User: The target is small ribosomal subunit protein bS6: MAKRYYETTRHYESVFVLKPTLTEEEVQRRLQEIRETIQKKGGQILQEEDWGIKKLAYPIKNFQHGRYFIFRITSSNPELPNHLDFYYKISDDIIRWLNFQVKVKEGKNA
The starting antibody Fv, numbered sequentially along each chain, is: VH: EVQLVQSGAEVKKPGASVKVSCKASGYTSTSSQIHWVRQAPGQGLEWIGYIAPYSGIKTYRRKFQGRVTMTADTSTSTVYMELSSLRSEDTAVYYCARFVYTDNGKLDAYWGQGTLVTVSS VL: DVQVTQSPSSLSASVGDRVTITCRSSQSLSQFLFGDDLSWYLHKPGKAPQLLIYEADTRASGVPDRFSGSGSGTDFTLTISSLQPEDFATYYCQQDYPGIYTFGQGTKVEIK

Computed backbone of the complex, before any changes:
Amino acid sequence: MAKRYYETTRHYESVFVLKPTLTEEEVQRRLQEIRETIQKKGGQILQEEDWGIKKLAYPIKNFQHGRYFIFRITSSNPELPNHLDFYYKISDDIIRWLNFQVKVKEGKNA
Amino acid sequence: EVQLVQSGAEVKKPGASVKVSCKASGYTSTSSQIHWVRQAPGQGLEWIGYIAPYSGIKTYRRKFQGRVTMTADTSTSTVYMELSSLRSEDTAVYYCARFVYTDNGKLDAYWGQGTLVTVSS
Amino acid sequence: DVQVTQSPSSLSASVGDRVTITCRSSQSLSQFLFGDDLSWYLHKPGKAPQLLIYEADTRASGVPDRFSGSGSGTDFTLTISSLQPEDFATYYCQQDYPGIYTFGQGTKVEIK
Repeated sequence: MAKRYYETTRHYESVFVLKPTLTEEEVQRRLQEIRETIQKKGGQILQEEDWGIKKLAYPIKNFQHGRYFIFRITSSNPELPNHLDFYYKISDDIIRWLNFQVKVKEGKNA
Repeated sequence: EVQLVQSGAEVKKPGASVKVSCKASGYTSTSSQIHWVRQAPGQGLEWIGYIAPYSGIKTYRRKFQGRVTMTADTSTSTVYMELSSLRSEDTAVYYCARFVYTDNGKLDAYWGQGTLVTVSS
Repeated sequence: DVQVTQSPSSLSASVGDRVTITCRSSQSLSQFLFGDDLSWYLHKPGKAPQLLIYEADTRASGVPDRFSGSGSGTDFTLTISSLQPEDFATYYCQQDYPGIYTFGQGTKVEIK
């Protein structure tokens, strides 16, 4: 779409935590679904990080650990975080998440 | 019994590349990240990066971005770290490492035996 | 990048002494519902690093009770309650902050 030259590009980080009991095949399938959802909702993934298994600050759904992923995203769609929040909320194997906007190099000039 | 077995020592000239392998043996490595860490003579430990073999996700320390490439062959349970444009400062022992939480929540750390890479003119 | 600084850089102690090594991160290690992901390693020449403490205060399997970790946020401590001859080594803290692992510069512990 050609709308982009009038829209503000924003940077987001999407942090999501998968159940630690998922097989690698299940993890791959979920990651692909997340990538597709981001792209469908007007996001572009700049970087993916797999932080591996981390201990939760407190148990969630009786899990003491979870597998952490961070996707760094650009988008001109200000509703992208809300779309991702909903997707993660209804996904059975995602036990925790946080989507937030980040400032890029503006901290020095704020 | 899980072991990480690395390829043997290498001697390289400046400007060349080196590719170090790390193979899991004893138990098949299926899901854990493989980290690469080096120690140059008289220096401390330096993290290079990791690869998650099945997701294909990798992260490299900024210092090595552009010179390091990590790849995985899941069929042989082997990962590779390739470092290009070698300099004398890259002379070091290179380790691969894997960290696995067991069913009872304990962390097990597995380290390869180390691979000495010597870069000399 | 996160800076991780250990103190002291080296120390000399006698068998039986209580030894304390500190590690300071330039940024907090706690983030997004996970605990402090700080580890302590023992490293001797010619050997792979040995994990002593993970998640700030949890001893790895087979590590003697004399080793303990404490701290949170940006300040962490490794304590050896009664130094043994086999404990002379270089000790490293290592923190994991958004997918970047950073080692401290090391603390060499020498036995008098």

Reply: All structures and outcomes here are computational predictions, not assay results.

User: Tell me whether heavy-chain Tyr54Lys + light-chain Phe34Met affects binding.

Reply: It seems to: predicted binding improves, making this the parent sequence. In CDR-H2, lysine trades tyrosine's contact with target Glu24 for Gln28. In CDR-L1, flexible methionine lies against target Trp51, Lys54 and Tyr68, as phenylalanine does. These contacts don't reveal which substitution helps.

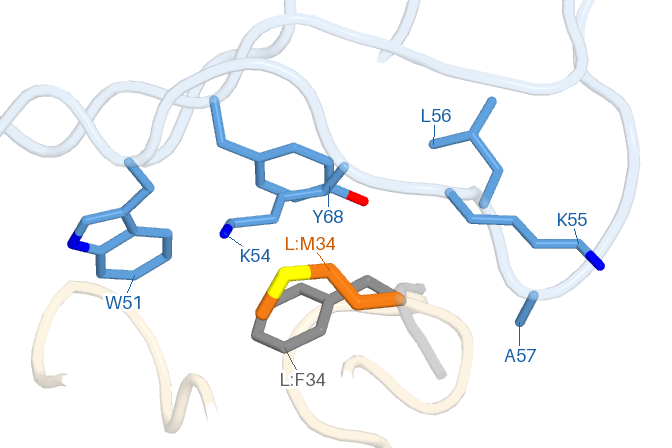
Light-chain Phe34Met, old side chain gray and new orange, with target Trp51, Lys54 and Tyr68 in blue. Only one of the repeated predictions is pictured each time, with dashes for its possible hydrogen bonds; a bond that most other predictions lack is treated as absent in the text.

User: Is light-chain Pro98Arg better, worse or the same?

Reply: Better, by prediction, and it joins the parent sequence. This CDR-L3 position loses a backbone hydrogen bond to target Trp51 but still rests against it. Arginine adds a salt bridge to target Glu13, which probably explains the gain.

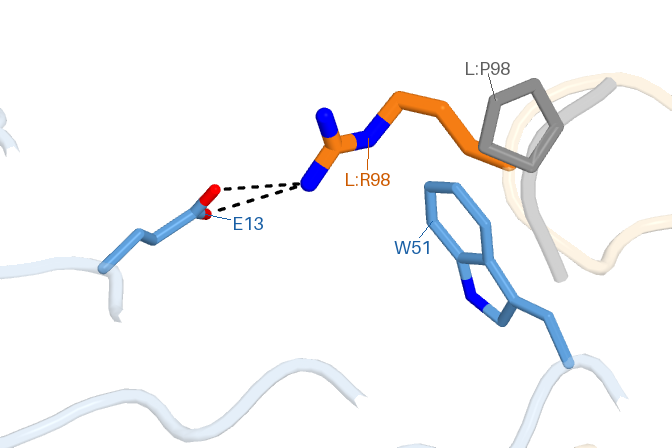
Light-chain Pro98Arg with target Glu13 and Trp51.

User: True or false: heavy-chain Ser55Arg + Tyr101Ala would favor binding.

Reply: False; predicted binding is far worse, so the parent sequence stays. Beforehand, Ser55 in CDR-H2 grazes target Gln28, while Tyr101 in CDR-H3 covers target Ile53 and His65. The variant cannot be placed reliably on the target, leaving the cause unresolved.

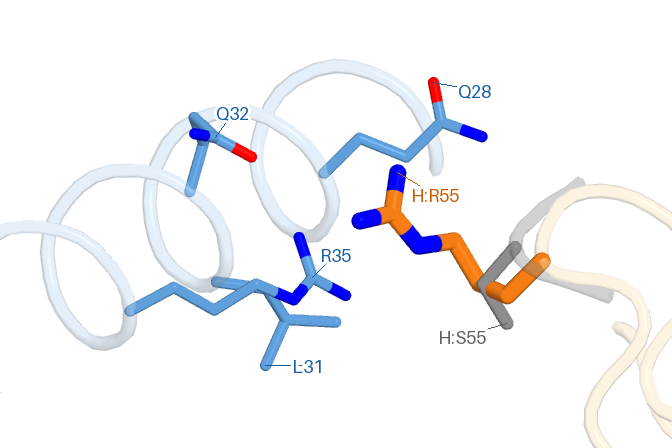
Heavy-chain Ser55Arg with target Gln28, Leu31, Gln32 and Arg35.

User: Determine whether binding rises after light-chain Gly35Ala.

Reply: No, predicted binding stays flat, and the parent sequence stands. Both residues hydrogen-bond from CDR-L1 to target Lys55, backbone to backbone. Alanine's methyl adds contact with that lysine, without evident benefit.

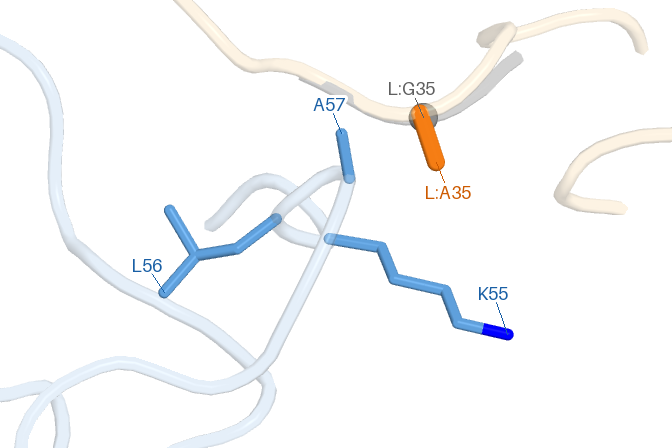
Light-chain Gly35Ala with target Lys55, Leu56 and Ala57.

User: Would ordering light-chain Leu33Phe + Gly35Ala + Asp96Met give me a better binder?

Reply: Yes, a better predicted binder, and all three carry forward. Phe33 keeps the backbone bond to target Ala57 and contact with Arg96, exchanging Tyr58 for Trp97. In CDR-L3, Met96 replaces a salt bridge to target Lys54 with packing against that lysine and Trp51. Since Gly35Ala alone is neutral, the gain plausibly reflects hydrophobic packing from one or both other substitutions.

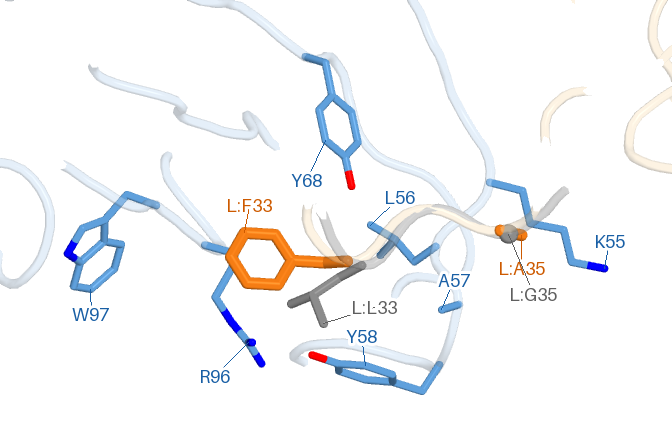
Light-chain Leu33Phe + Gly35Ala with target Lys55, Ala57, Tyr58, Arg96 and Trp97.

User: Does heavy-chain Ser55Ile + light-chain Ala35Val affect binding?

Reply: It doesn't appear to in the predictions, so neither is kept. Isoleucine reaches target Val27 and Leu31 on a helix that serine only skims, while valine preserves alanine's contacts with target Lys55. Added hydrophobic contact evidently need not improve a design.

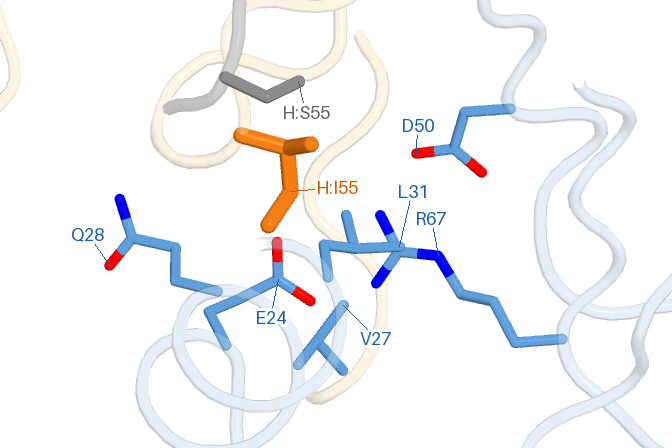
Heavy-chain Ser55Ile with target Val27, Gln28 and Leu31.

User: Is heavy-chain Tyr101Leu + light-chain Glu55Asp better, worse or the same?

Reply: About the same, as modelled, leaving the parent sequence unchanged. Leucine still touches target His65 but loses Ile53, and aspartate in CDR-L2 stays against target Lys55. Both positions give up hydrogen bonds to target His65, suggesting those bonds are dispensable.

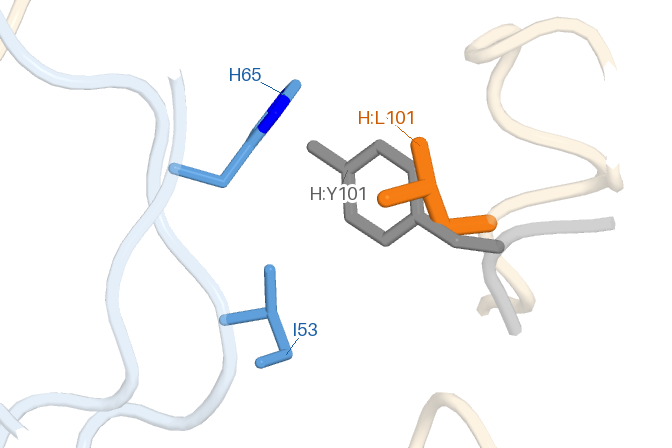
Heavy-chain Tyr101Leu with target Ile53 and His65.

User: True or false: heavy-chain Lys54Thr + light-chain Asp37Arg would favor binding.

Reply: False; it is predicted to disfavor binding and is dropped. Threonine hydrogen-bonds to target Glu24 but loses the parent sequence's salt bridge to target Glu25. In CDR-L1, arginine puts a positive charge beside target Lys54, where aspartate forms a salt bridge. Repulsion is a likely cause, though this trial doesn't isolate it.

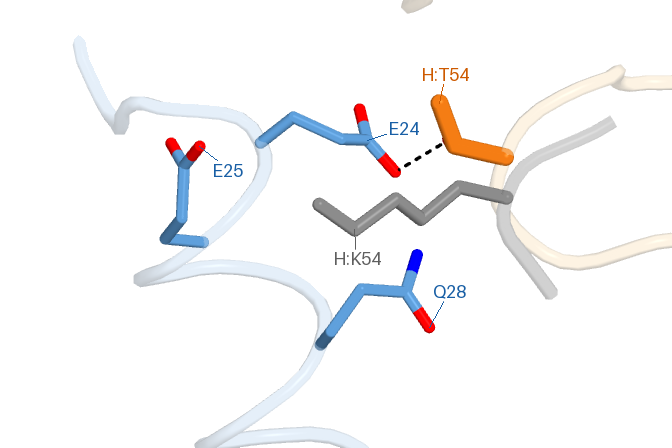
Heavy-chain Lys54Thr with target Glu24, Glu25 and Gln28.

User: Determine whether binding rises after heavy-chain Tyr50His + light-chain Gly99Tyr.

Reply: No, predicted binding falls sharply, so the parent sequence stays. Tyr50 in CDR-H2 presses against target Asp50 and hydrogen-bonds to its backbone; the shorter histidine hardly reaches it. In CDR-L3, tyrosine lies against target Glu49 and Trp51, which glycine only brushes. The lost bond, the added bulk or both could be responsible.

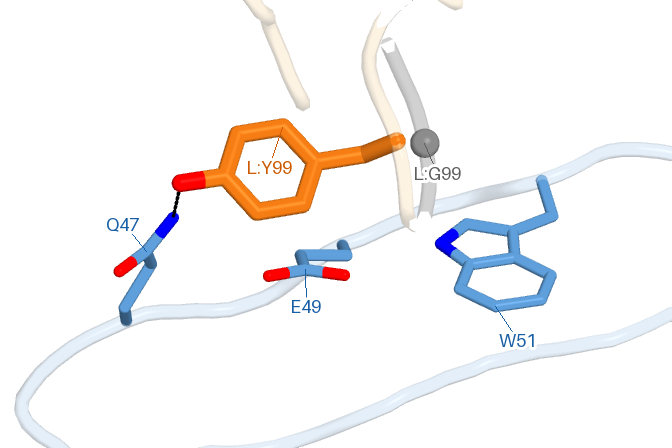
Light-chain Gly99Tyr with target Gln47, Glu49 and Trp51.

User: Would heavy-chain Lys54His + light-chain Phe32Leu + light-chain Glu55Asn give me a better binder?

Reply: No, an equivalent one is predicted, and it isn't adopted. Histidine retains only target Glu24, and asparagine loses the hydrogen bond to target His65. In CDR-L1, leucine gives up target Leu98 and Phe100 but keeps Val15, Trp51 and the backbone bond to Tyr68, which may suffice.

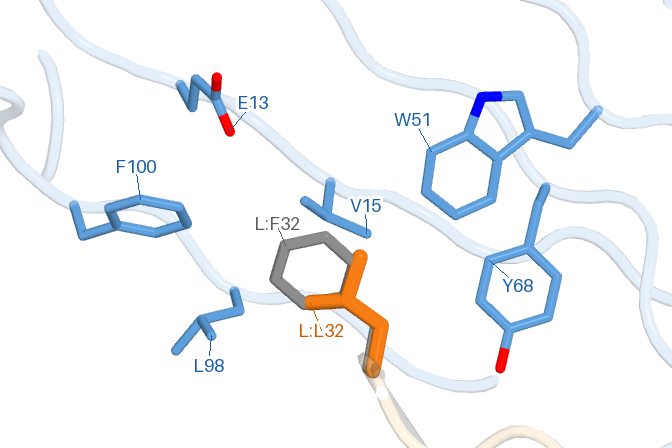
Light-chain Phe32Leu with target Val15, Trp51, Tyr68, Leu98 and Phe100.

User: Tell me whether heavy-chain Lys54Val + heavy-chain Lys58Glu + light-chain Ala35Tyr affects binding.

Reply: It doesn't appear to change computed binding, so the parent sequence stands. Valine keeps target Glu24 and Gln28 without the Glu25 salt bridge, and glutamate loses lysine's marginal contact with target Glu48. Tyrosine retains the backbone bond to target Lys55 and also reaches Ala57.

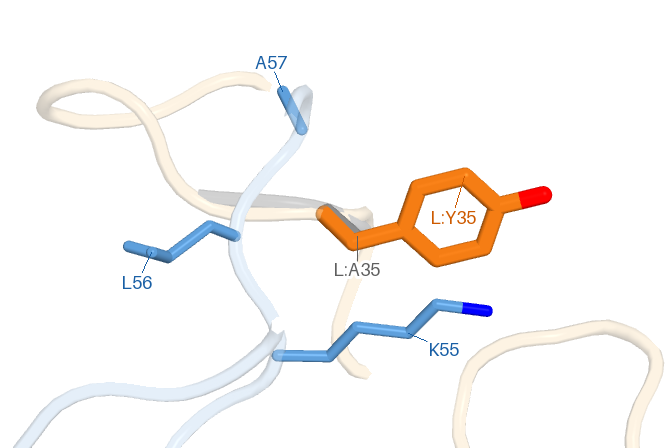
Light-chain Ala35Tyr with target Lys55, Leu56 and Ala57.

User: Is light-chain Ala35Leu better, worse or the same?

Reply: The same, by prediction, so alanine stays. Leucine also adds contact with target Ala57 while preserving the bond to Lys55. This position seems to work through its backbone, largely regardless of side chain.

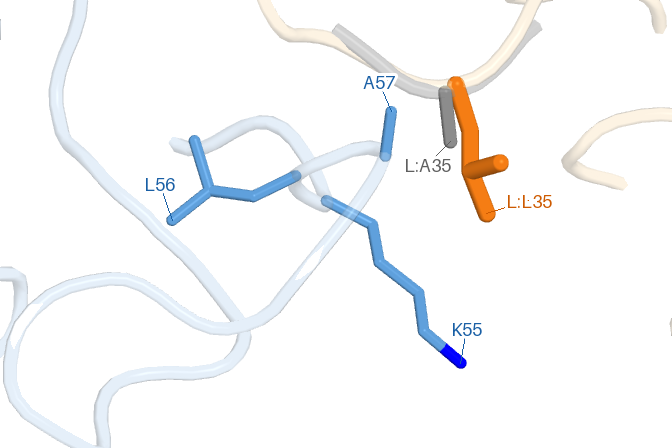
Light-chain Ala35Leu with target Lys55, Leu56 and Ala57.

User: True or false: heavy-chain Ser55Gly + light-chain Glu55Leu + light-chain Arg98Leu would favor binding.

Reply: False; modelled binding weakens, and none is kept. Glycine, like serine, scarcely meets target Gln28. Light-chain Leu55 loses the bond to target His65, a loss tolerated in earlier trials. Suspicion therefore falls on light-chain Leu98, which forfeits the salt bridge to target Glu13 and most contact with Trp51.

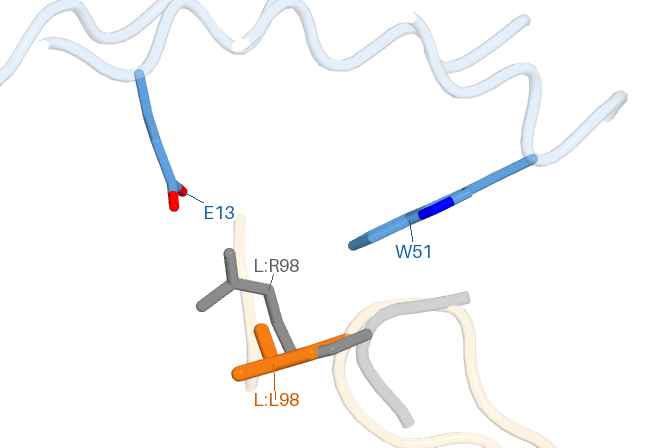
Light-chain Arg98Leu with target Glu13 and Trp51.

User: Determine whether binding rises after light-chain Met96Ile.

Reply: No, predicted binding falls, so methionine stays. It lies against target Trp51 and Lys54, whereas isoleucine only grazes the lysine. Hydrophobicity alone seems insufficient; methionine's longer, unbranched side chain probably supplies the reach.

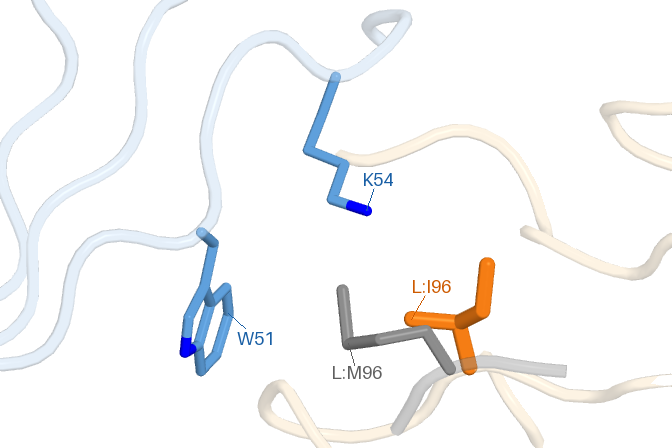
Light-chain Met96Ile with target Trp51 and Lys54.

User: Which design is best overall, and what does this target want?

Reply: The best carries heavy-chain Tyr54Lys with light-chain Leu33Phe + Phe34Met + Gly35Ala + Asp96Met + Pro98Arg. Its interface is confidently modelled, and its predicted binding is far better than the starting design's.

Its sequence is: VH: EVQLVQSGAEVKKPGASVKVSCKASGYTSTSSQIHWVRQAPGQGLEWIGYIAPKSGIKTYRRKFQGRVTMTADTSTSTVYMELSSLRSEDTAVYYCARFVYTDNGKLDAYWGQGTLVTVSS VL: DVQVTQSPSSLSASVGDRVTITCRSSQSLSQFFMADDLSWYLHKPGKAPQLLIYEADTRASGVPDRFSGSGSGTDFTLTISSLQPEDFATYYCQQMYRGIYTFGQGTKVEIK

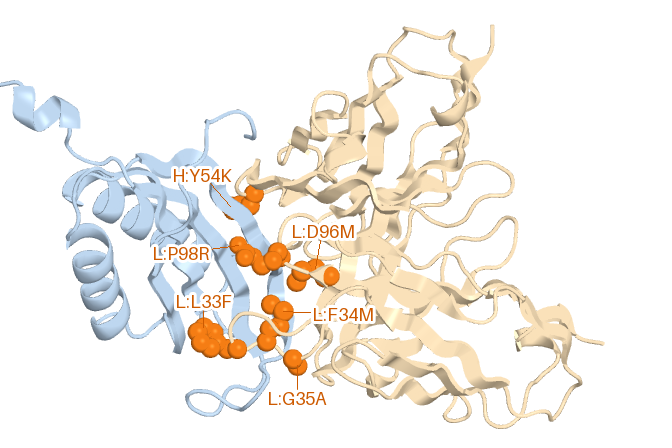
The final complex, target pale blue and binder pale orange, with substituted side chains as orange spheres.

The predictions favor a light chain that surrounds target Trp51 and Lys54, with hydrophobic packing at position 34, an acid at 37, methionine's reach at 96, and arginine at 98 pairing with target Glu13. Light-chain positions 32 and 33 contribute hydrophobic side chains and backbone hydrogen bonds, while 35 bonds through its backbone and accepts small or large residues.

On the heavy chain, they favor keeping Tyr50 against target Asp50 and a sizeable residue at 101 against target His65; position 54 tolerates lysine, histidine or valine.

They argue against isoleucine at light-chain 96 and, less certainly because the substitutions come in combinations, against positive charge at light-chain 37 or leucine at light-chain 98. The largest predicted losses, and the pairs most worth avoiding, are heavy-chain Ser55Arg + Tyr101Ala and heavy-chain Tyr50His + light-chain Gly99Tyr.